The target is a contact-dependent growth inhibition system immunity protein from Providencia.

Target sequence: MITFRKLLTNSISTTEKHISPLDDWFYRIIDIPISNLSIEDICRAIRQKLFLETILPNARNILKDDPLAGEFYDGELIAAIASLSSDNIEQNIEIINEIKAILTSLDISEQSKDLQQDILKIMSY

Starting nanobody, numbered sequentially along the chain: EVQLVESGGGLVQPGRSLTLSCAASGFRSILAIMGWYRQAPGKQRELVAAIRLVKTKYADSVKGRFTISRDNAKNSIYLQMNSLRPEDTALYYCAITTNASSLSVSVSAVDYWGQGTQVTVSS

Folding the sequences together gives this model.
């Protein structure tokens, strides 16, 4: 099972610590298999652009099952993917195109304005 | 109190190599972006290289010649500069950014700066 710890090349040190809330989150999930991360954890990893080559295939699988997937609201995962930059998209273009294909089947006219904007942004990738 | 101490600068001939070091103290974050910036006389400060976890980014002008690395145990980063050119002459700064998720960190987003170490490439 792949975890964030397995994707790291260096050991983690705790000397001279100033741990931010984001670091605290990362330490909580570092040993969780990526396939077992919650939808919110996946959304956070995407917004933080962490290990996207491993995280985006997991997100694609969730969207394939439920295009409106989210922990706290419909479309939360789509919103996270809409936060990606051009560099992230170019480095992950194959999986991004798969996600775009999933979203083409969604009737966006029934969705909130924010979700419509997020979908349109992803379709422009 | 956060301190960044650069070392390893100097005067070198074109084509030679230098290694810069930056030791951080008073702050430690595994998700922070650490990086090297440089400022040549009369120029804007620019990103040279950045590192976060296993990901790196380089300015196009140094790609293939410079390598950034990070030693989490020593809370330090390094810049190996090979095939140095006169246009690499600059004051090189170590930096920490805690509030960005992209390695293309603008100068205005940097939270902590070192004092800089001078690199001069001249025949």
């Amino acid at each position: 099972m792949i975890t964030f710890r397995k994707l790291l090349t260096n050991s983690i040190s705790t000397t001279e610590k100033h741990i931010s809330p984001l670091d605290d989150w990362f330490y909580r999930i570092i040993d969780i298999p990526i396939s077992n991360l919650s939808i919110e954890d996946i959304c956070r990893a995407i917004r933080q652009k962490l290990f996207l080559e491993t995280i985006l295939p997991n997100a694609r699988n969730i969207l394939k099952d439920d295009p409106l997937a989210g922990e706290f609201y419909d479309g939360e995962l789509i919103a996270a993917i809409a936060s990606l930059s051009s560099d992230n998209i170019e480095q992950n273009i194959e999986i991004i195109n798969e996600i775009k294909a999933i979203l083409t089947s969604l009737d966006i006219s029934e969705q909130s304005k924010d979700l419509q904007q997020d979908i349109l942004k992803i379709m422009s990738y | 109190e956060v301190q960044l101490v650069e070392s390893g600068g100097g005067l070198v001939q074109p084509g030679r190599s230098l290694t810069l070091s930056c030791a951080a103290s008073g702050f430690r974050s595994i998700l922070a972006i650490m990086g090297w910036y440089r400022q040549a006389p009369g120029k804007q400060r620019e990103l040279v290289a950045a590192i976060r976890l296993v990901k790196t980014k380089y300015a196009d002008s140094v790609k293939g010649r410079f390598t950034i690395s990070r030693d989490n145990a020593k809370n330090s980063i390094y810049l190996q500069m090979n095939s140095l050119r006169p246009e690499d002459t600059a004051l090189y700064y170590c930096a920490i950014t805690t509030n960005a998720s992209s390695l293309s960190v603008s100068v205005s987003a940097v939270d902590y700066w070192g004092q800089g170490t001078q690199v001069t490439v001249s025949s």

Every structure and every change in binding described here is a prediction rather than a measurement.

Our first candidate makes two mutations in the nanobody's CDR1, G26Y and L31M. In the starting design, our reference, G26 forms a backbone hydrogen bond to target H18, while L31 rests against target L22, F26 and L50 and hydrogen-bonds through its backbone to D23. Predicted binding comes out about the same, so the reference stays. M31 keeps the leucine's contacts, suggesting that another flexible hydrophobic side chain fits here. Y26 finds no lasting partner, and elsewhere binder L53 gains contact with target F26 while binder S101 loses its hydrogen bond to target R47.

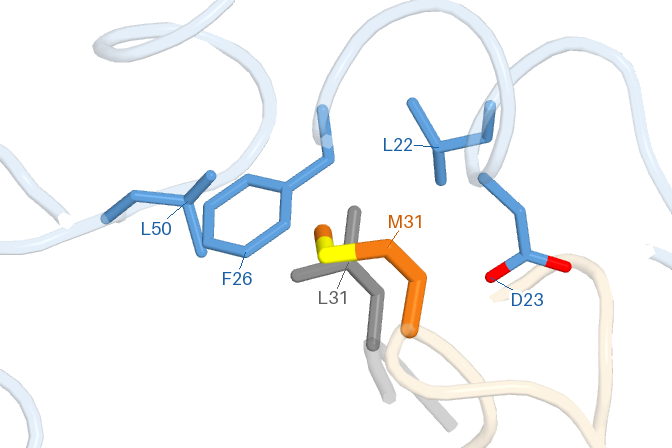
L31M is shown with the old side chain in gray, the new one in orange, and target L22, D23, F26 and L50 in blue. Only one of the repeated predictions is pictured each time, with dashes for its possible hydrogen bonds; the text counts only contacts that most of the models share.

Next comes S104R in CDR3, where the serine has no persistent contact with the target. There is no appreciable predicted change, and we keep the serine. The arginine does form a salt bridge with target D87, but an exposed charge pair may gain little over its interactions with water.

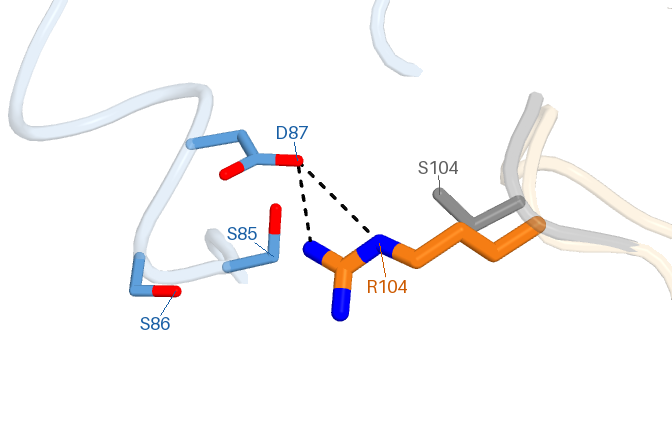
S104R appears beside target S85, S86 and D87.

Back in CDR1, I30Y replaces an isoleucine nestled against target I12, F26 and Y27. This candidate is predicted to bind worse and is set aside. It cannot be placed reliably on the target, so we can only suspect that the larger ring fits this hydrophobic patch poorly.

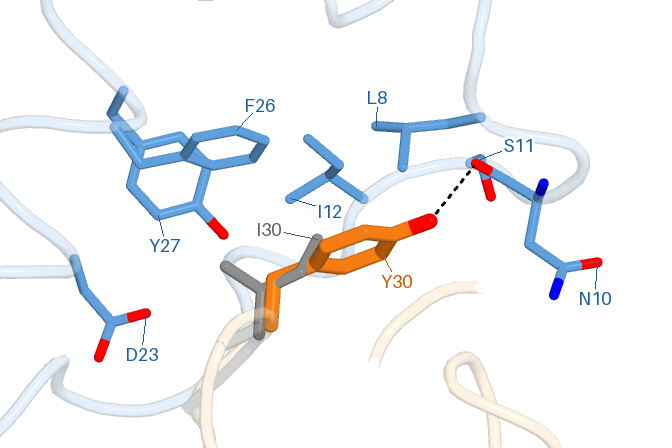
I30Y is drawn among target residues including I12, D23, F26 and Y27.

Now we pair R28Y in CDR1 with S102D in CDR3. R28 only grazes target S13, T15, E16, I19 and D23, and S102 has no regular partner. The result is a predicted gain, and both mutations enter the reference. Y28 lies against target S13 and E16, while D102 just brushes target S85. A ring may settle on this surface more readily than a mobile arginine, but we cannot credit either mutation alone.

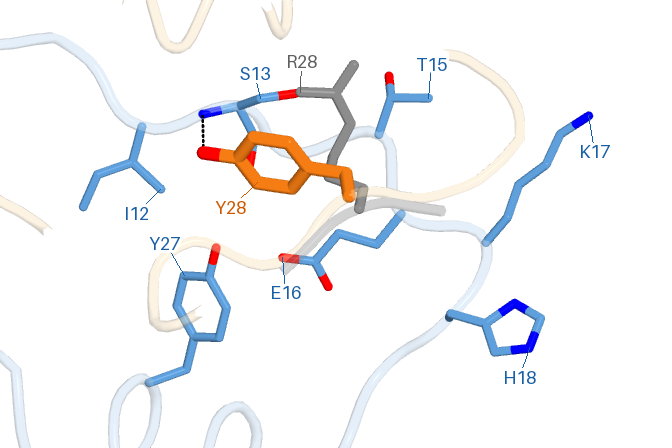
R28Y is shown with nearby target residues, including S13, T15 and E16.

In CDR2, R52Q changes an arginine that hydrogen-bonds to both the backbone and the side chain of target Q48. We get a predicted loss, so R52 stays. The glutamine hardly reaches Q48, probably because it is too short to reproduce those bonds. A new hydrogen bond from binder K55 to the backbone of target K49 apparently does not compensate.

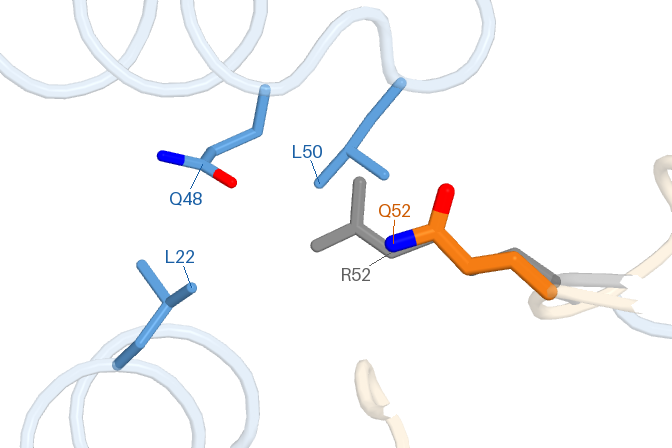
R52Q appears with target L22, Q48 and L50.

The next candidate combines S29Y in CDR1 with R52N. S29 hydrogen-bonds to target D23, and R52 holds target Q48 as before. Here the predicted loss is large, and neither mutation is kept. No dependable model of the complex emerges. Asparagine plausibly falls short as glutamine does, and tyrosine may crowd the serine's site, but their effects cannot be separated.

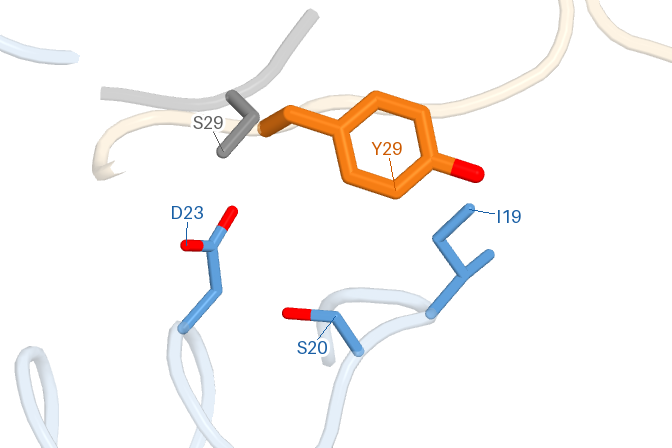
S29Y is drawn near target I19, S20 and D23.

We return to I30Y, now in the reference carrying Y28 and D102, where the isoleucine touches target F26 and Y27. The candidate is predicted to bind worse and is dropped. Y30 contacts target I12 and hydrogen-bonds to the backbone of S13, while its own backbone bonds to target D23. However, it leaves both aromatic residues, and binder Y28 loses contact with target S13. The new hydrogen bonds seem a poor trade for that packing.

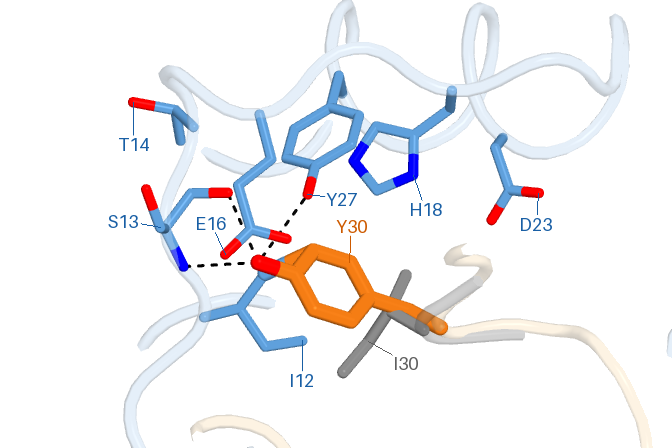
I30Y is shown with target residues including I12, S13, D23 and Y27.

One position along, L31H alters the leucine that sits against target L22, F26 and L50. This brings a large predicted loss, leaving the reference as it is. The new contacts are too uncertain to describe, but a polar imidazole is probably a poor match for such oily neighbors.

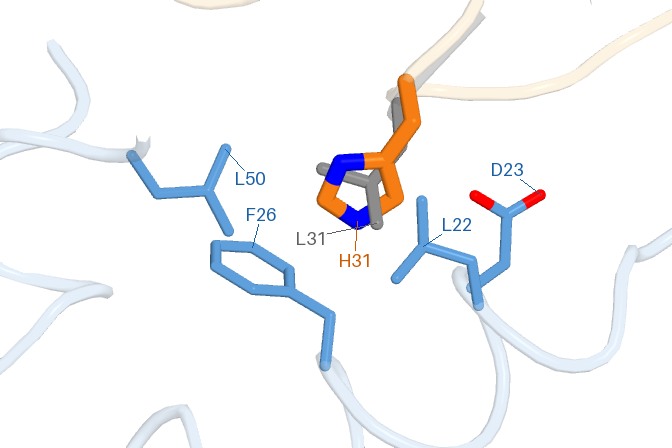
L31H appears among target L22, D23, F26 and L50.

In CDR3, D102E lengthens an aspartate that only skims target S85. Predicted binding is essentially level, so D102 remains. The glutamate reaches target K49 and forms a salt bridge, whose benefit may be offset by the cost of ordering and desolvating two flexible side chains.

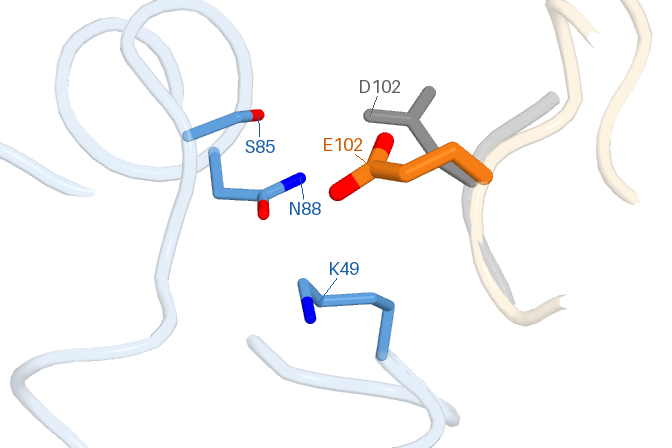
D102E is drawn with target K49, S85 and N88.

Beside it, S101T adds a methyl group to a serine resting on target Q48. This candidate is predicted to bind better and becomes the reference. T101 lies against both Q48 and K49 of the target, although binder L31 loses its backbone hydrogen bond to target D23. The likely benefit is a little more buried surface from a side chain that is still small and polar.

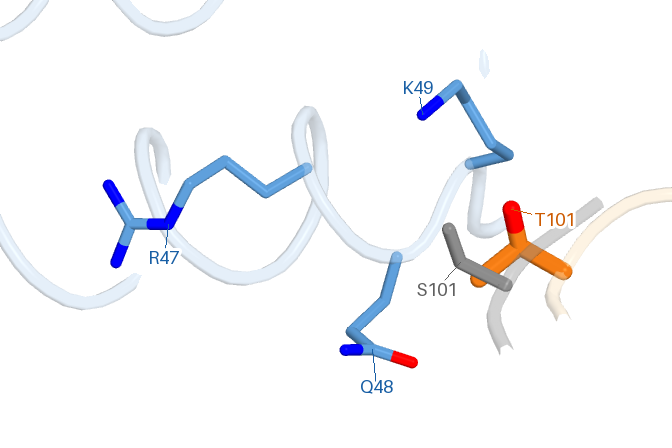
S101T is shown beside target R47, Q48 and K49.

With T101 in place, I30Y comes up again, replacing an isoleucine that here contacts target I12, F26 and Y27. The outcome is a predicted loss, and I30 stays. The tyrosine touches target I12, S13 and F26, with the same hydrogen bonds to S13 and D23 as before. It misses target Y27, and binder L53 loses contact with target F51, which suggests that accommodating the ring disturbs the surrounding fit.

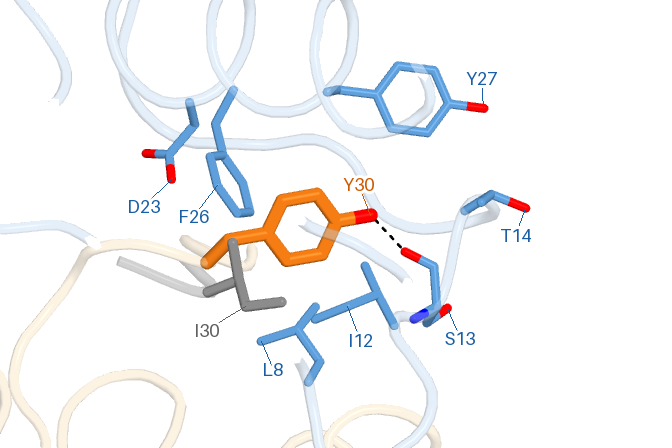
I30Y appears with target residues including I12, S13, D23, F26 and Y27.

Now consider L31P, at the leucine bearing on target L22, F26 and L50. The candidate is predicted to bind far worse and is discarded. There is no trustworthy bound arrangement to inspect. Proline has less reach than leucine, lacks a backbone NH and constrains the loop, and any of these could contribute.

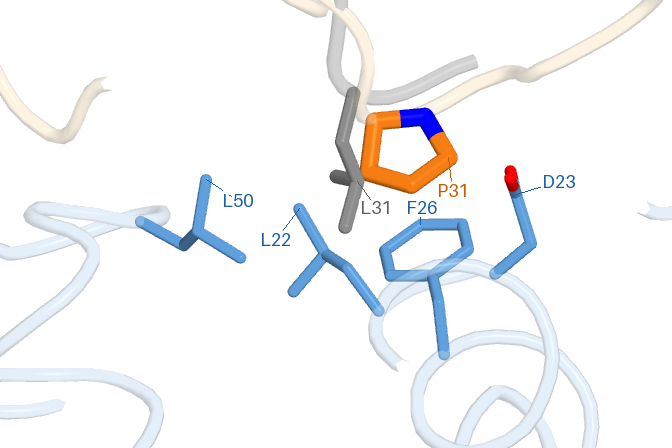
L31P is drawn against target L22, D23, F26 and L50.

Another pair follows, Y28S and R52T. In the reference, Y28 leans on target S13, and R52 makes its hydrogen bonds to target Q48. Together the mutations give a large predicted loss, and neither goes forward. The binder's placement is uncertain. The result fits the other candidates that shorten R52, though removing the ring at position 28 may also matter.

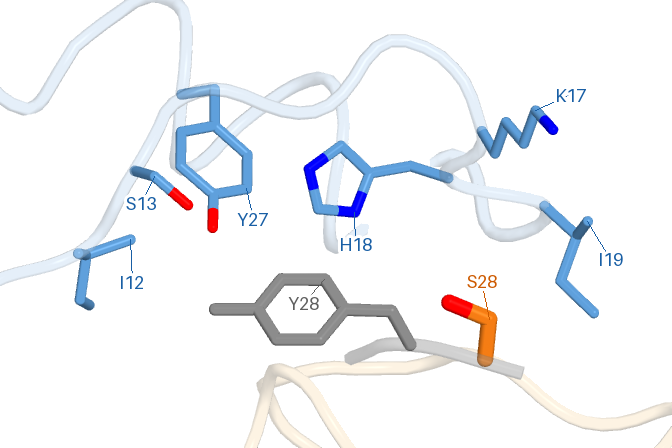
Y28S is shown near target residues including I12, S13, H18 and I19.

In CDR1, F27G removes a side chain that, in the current reference, lies against target I19. We see a predicted gain, and G27 joins the reference. The glycine makes only glancing contact with I19, so the contacts do not explain the result. Extra freedom in the loop is one possibility.

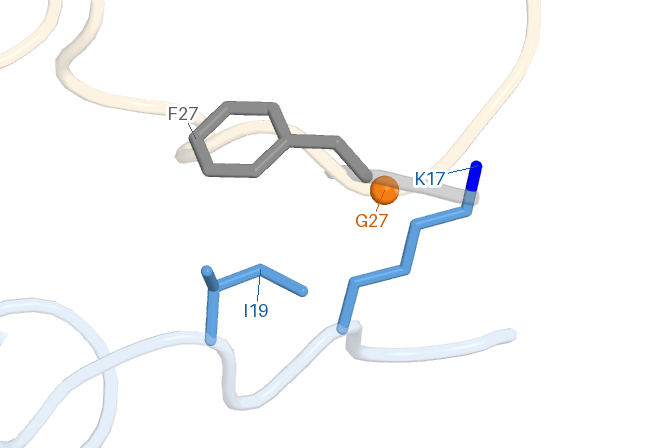
F27G appears with target K17 and I19.

On this reference we revisit S104R, where the serine still has no stable partner. Predicted binding is about unchanged, and the mutation is left out. The arginine again pairs with target D87. Binder K57 already engages that aspartate, which may leave little for a second positive charge to add.

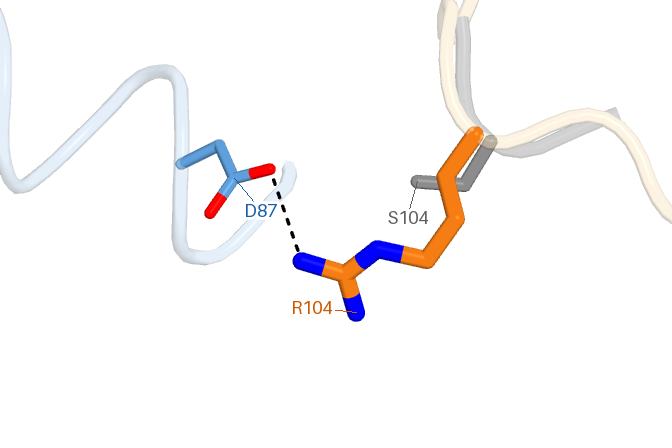
S104R is drawn beside target D87.

The best design overall therefore carries F27G, R28Y, S101T and S102D. It is predicted to bind far better than the starting nanobody, with moderate confidence in the modelled interface.

Its sequence is: EVQLVESGGGLVQPGRSLTLSCAASGGYSILAIMGWYRQAPGKQRELVAAIRLVKTKYADSVKGRFTISRDNAKNSIYLQMNSLRPEDTALYYCAITTNATDLSVSVSAVDYWGQGTQVTVSS

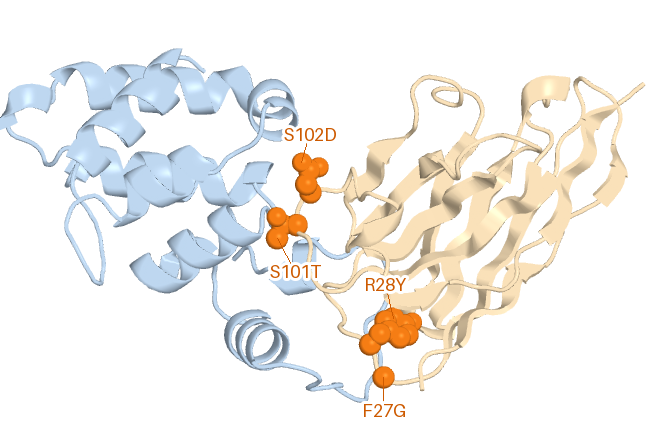
The whole final complex is shown with the target in pale blue, the binder in pale orange, and the side chains that differ from the start as orange spheres.

So what does this target want from a binder? The predictions favor aliphatic side chains on its hydrophobic surface. Binder I30 covers target I12, F26 and Y27, and binder L31 covers target L22, F26 and L50, where methionine also appears tolerated. Binder L53 and V54 extend this packing to target L8, with L53 also meeting target F26 and F51, though neither position is varied here.

Around that surface, the predictions favor a long hydrogen-bond donor, arginine, at binder position 52 to hold target Q48, and threonine at 101 against target Q48 and K49. They also favor glycine over phenylalanine at binder position 27, and Y28 with D102 as a pair. The model keeps binder S29 bonded to target D23, binder K55 to target E53 and Q91, and binder K57 to target D87, with framework N72 against target N10 and S11, although none of these is tested on its own.

The changes to avoid, according to the predictions, are tyrosine at binder position 30, histidine or proline at 31, and shorter polar replacements for R52. Extra salt bridges from CDR3 positions 102 and 104 bring no clear predicted gain, so preserving the hydrophobic fit and the hydrogen bonds to target Q48 appears to matter more than adding charge pairs.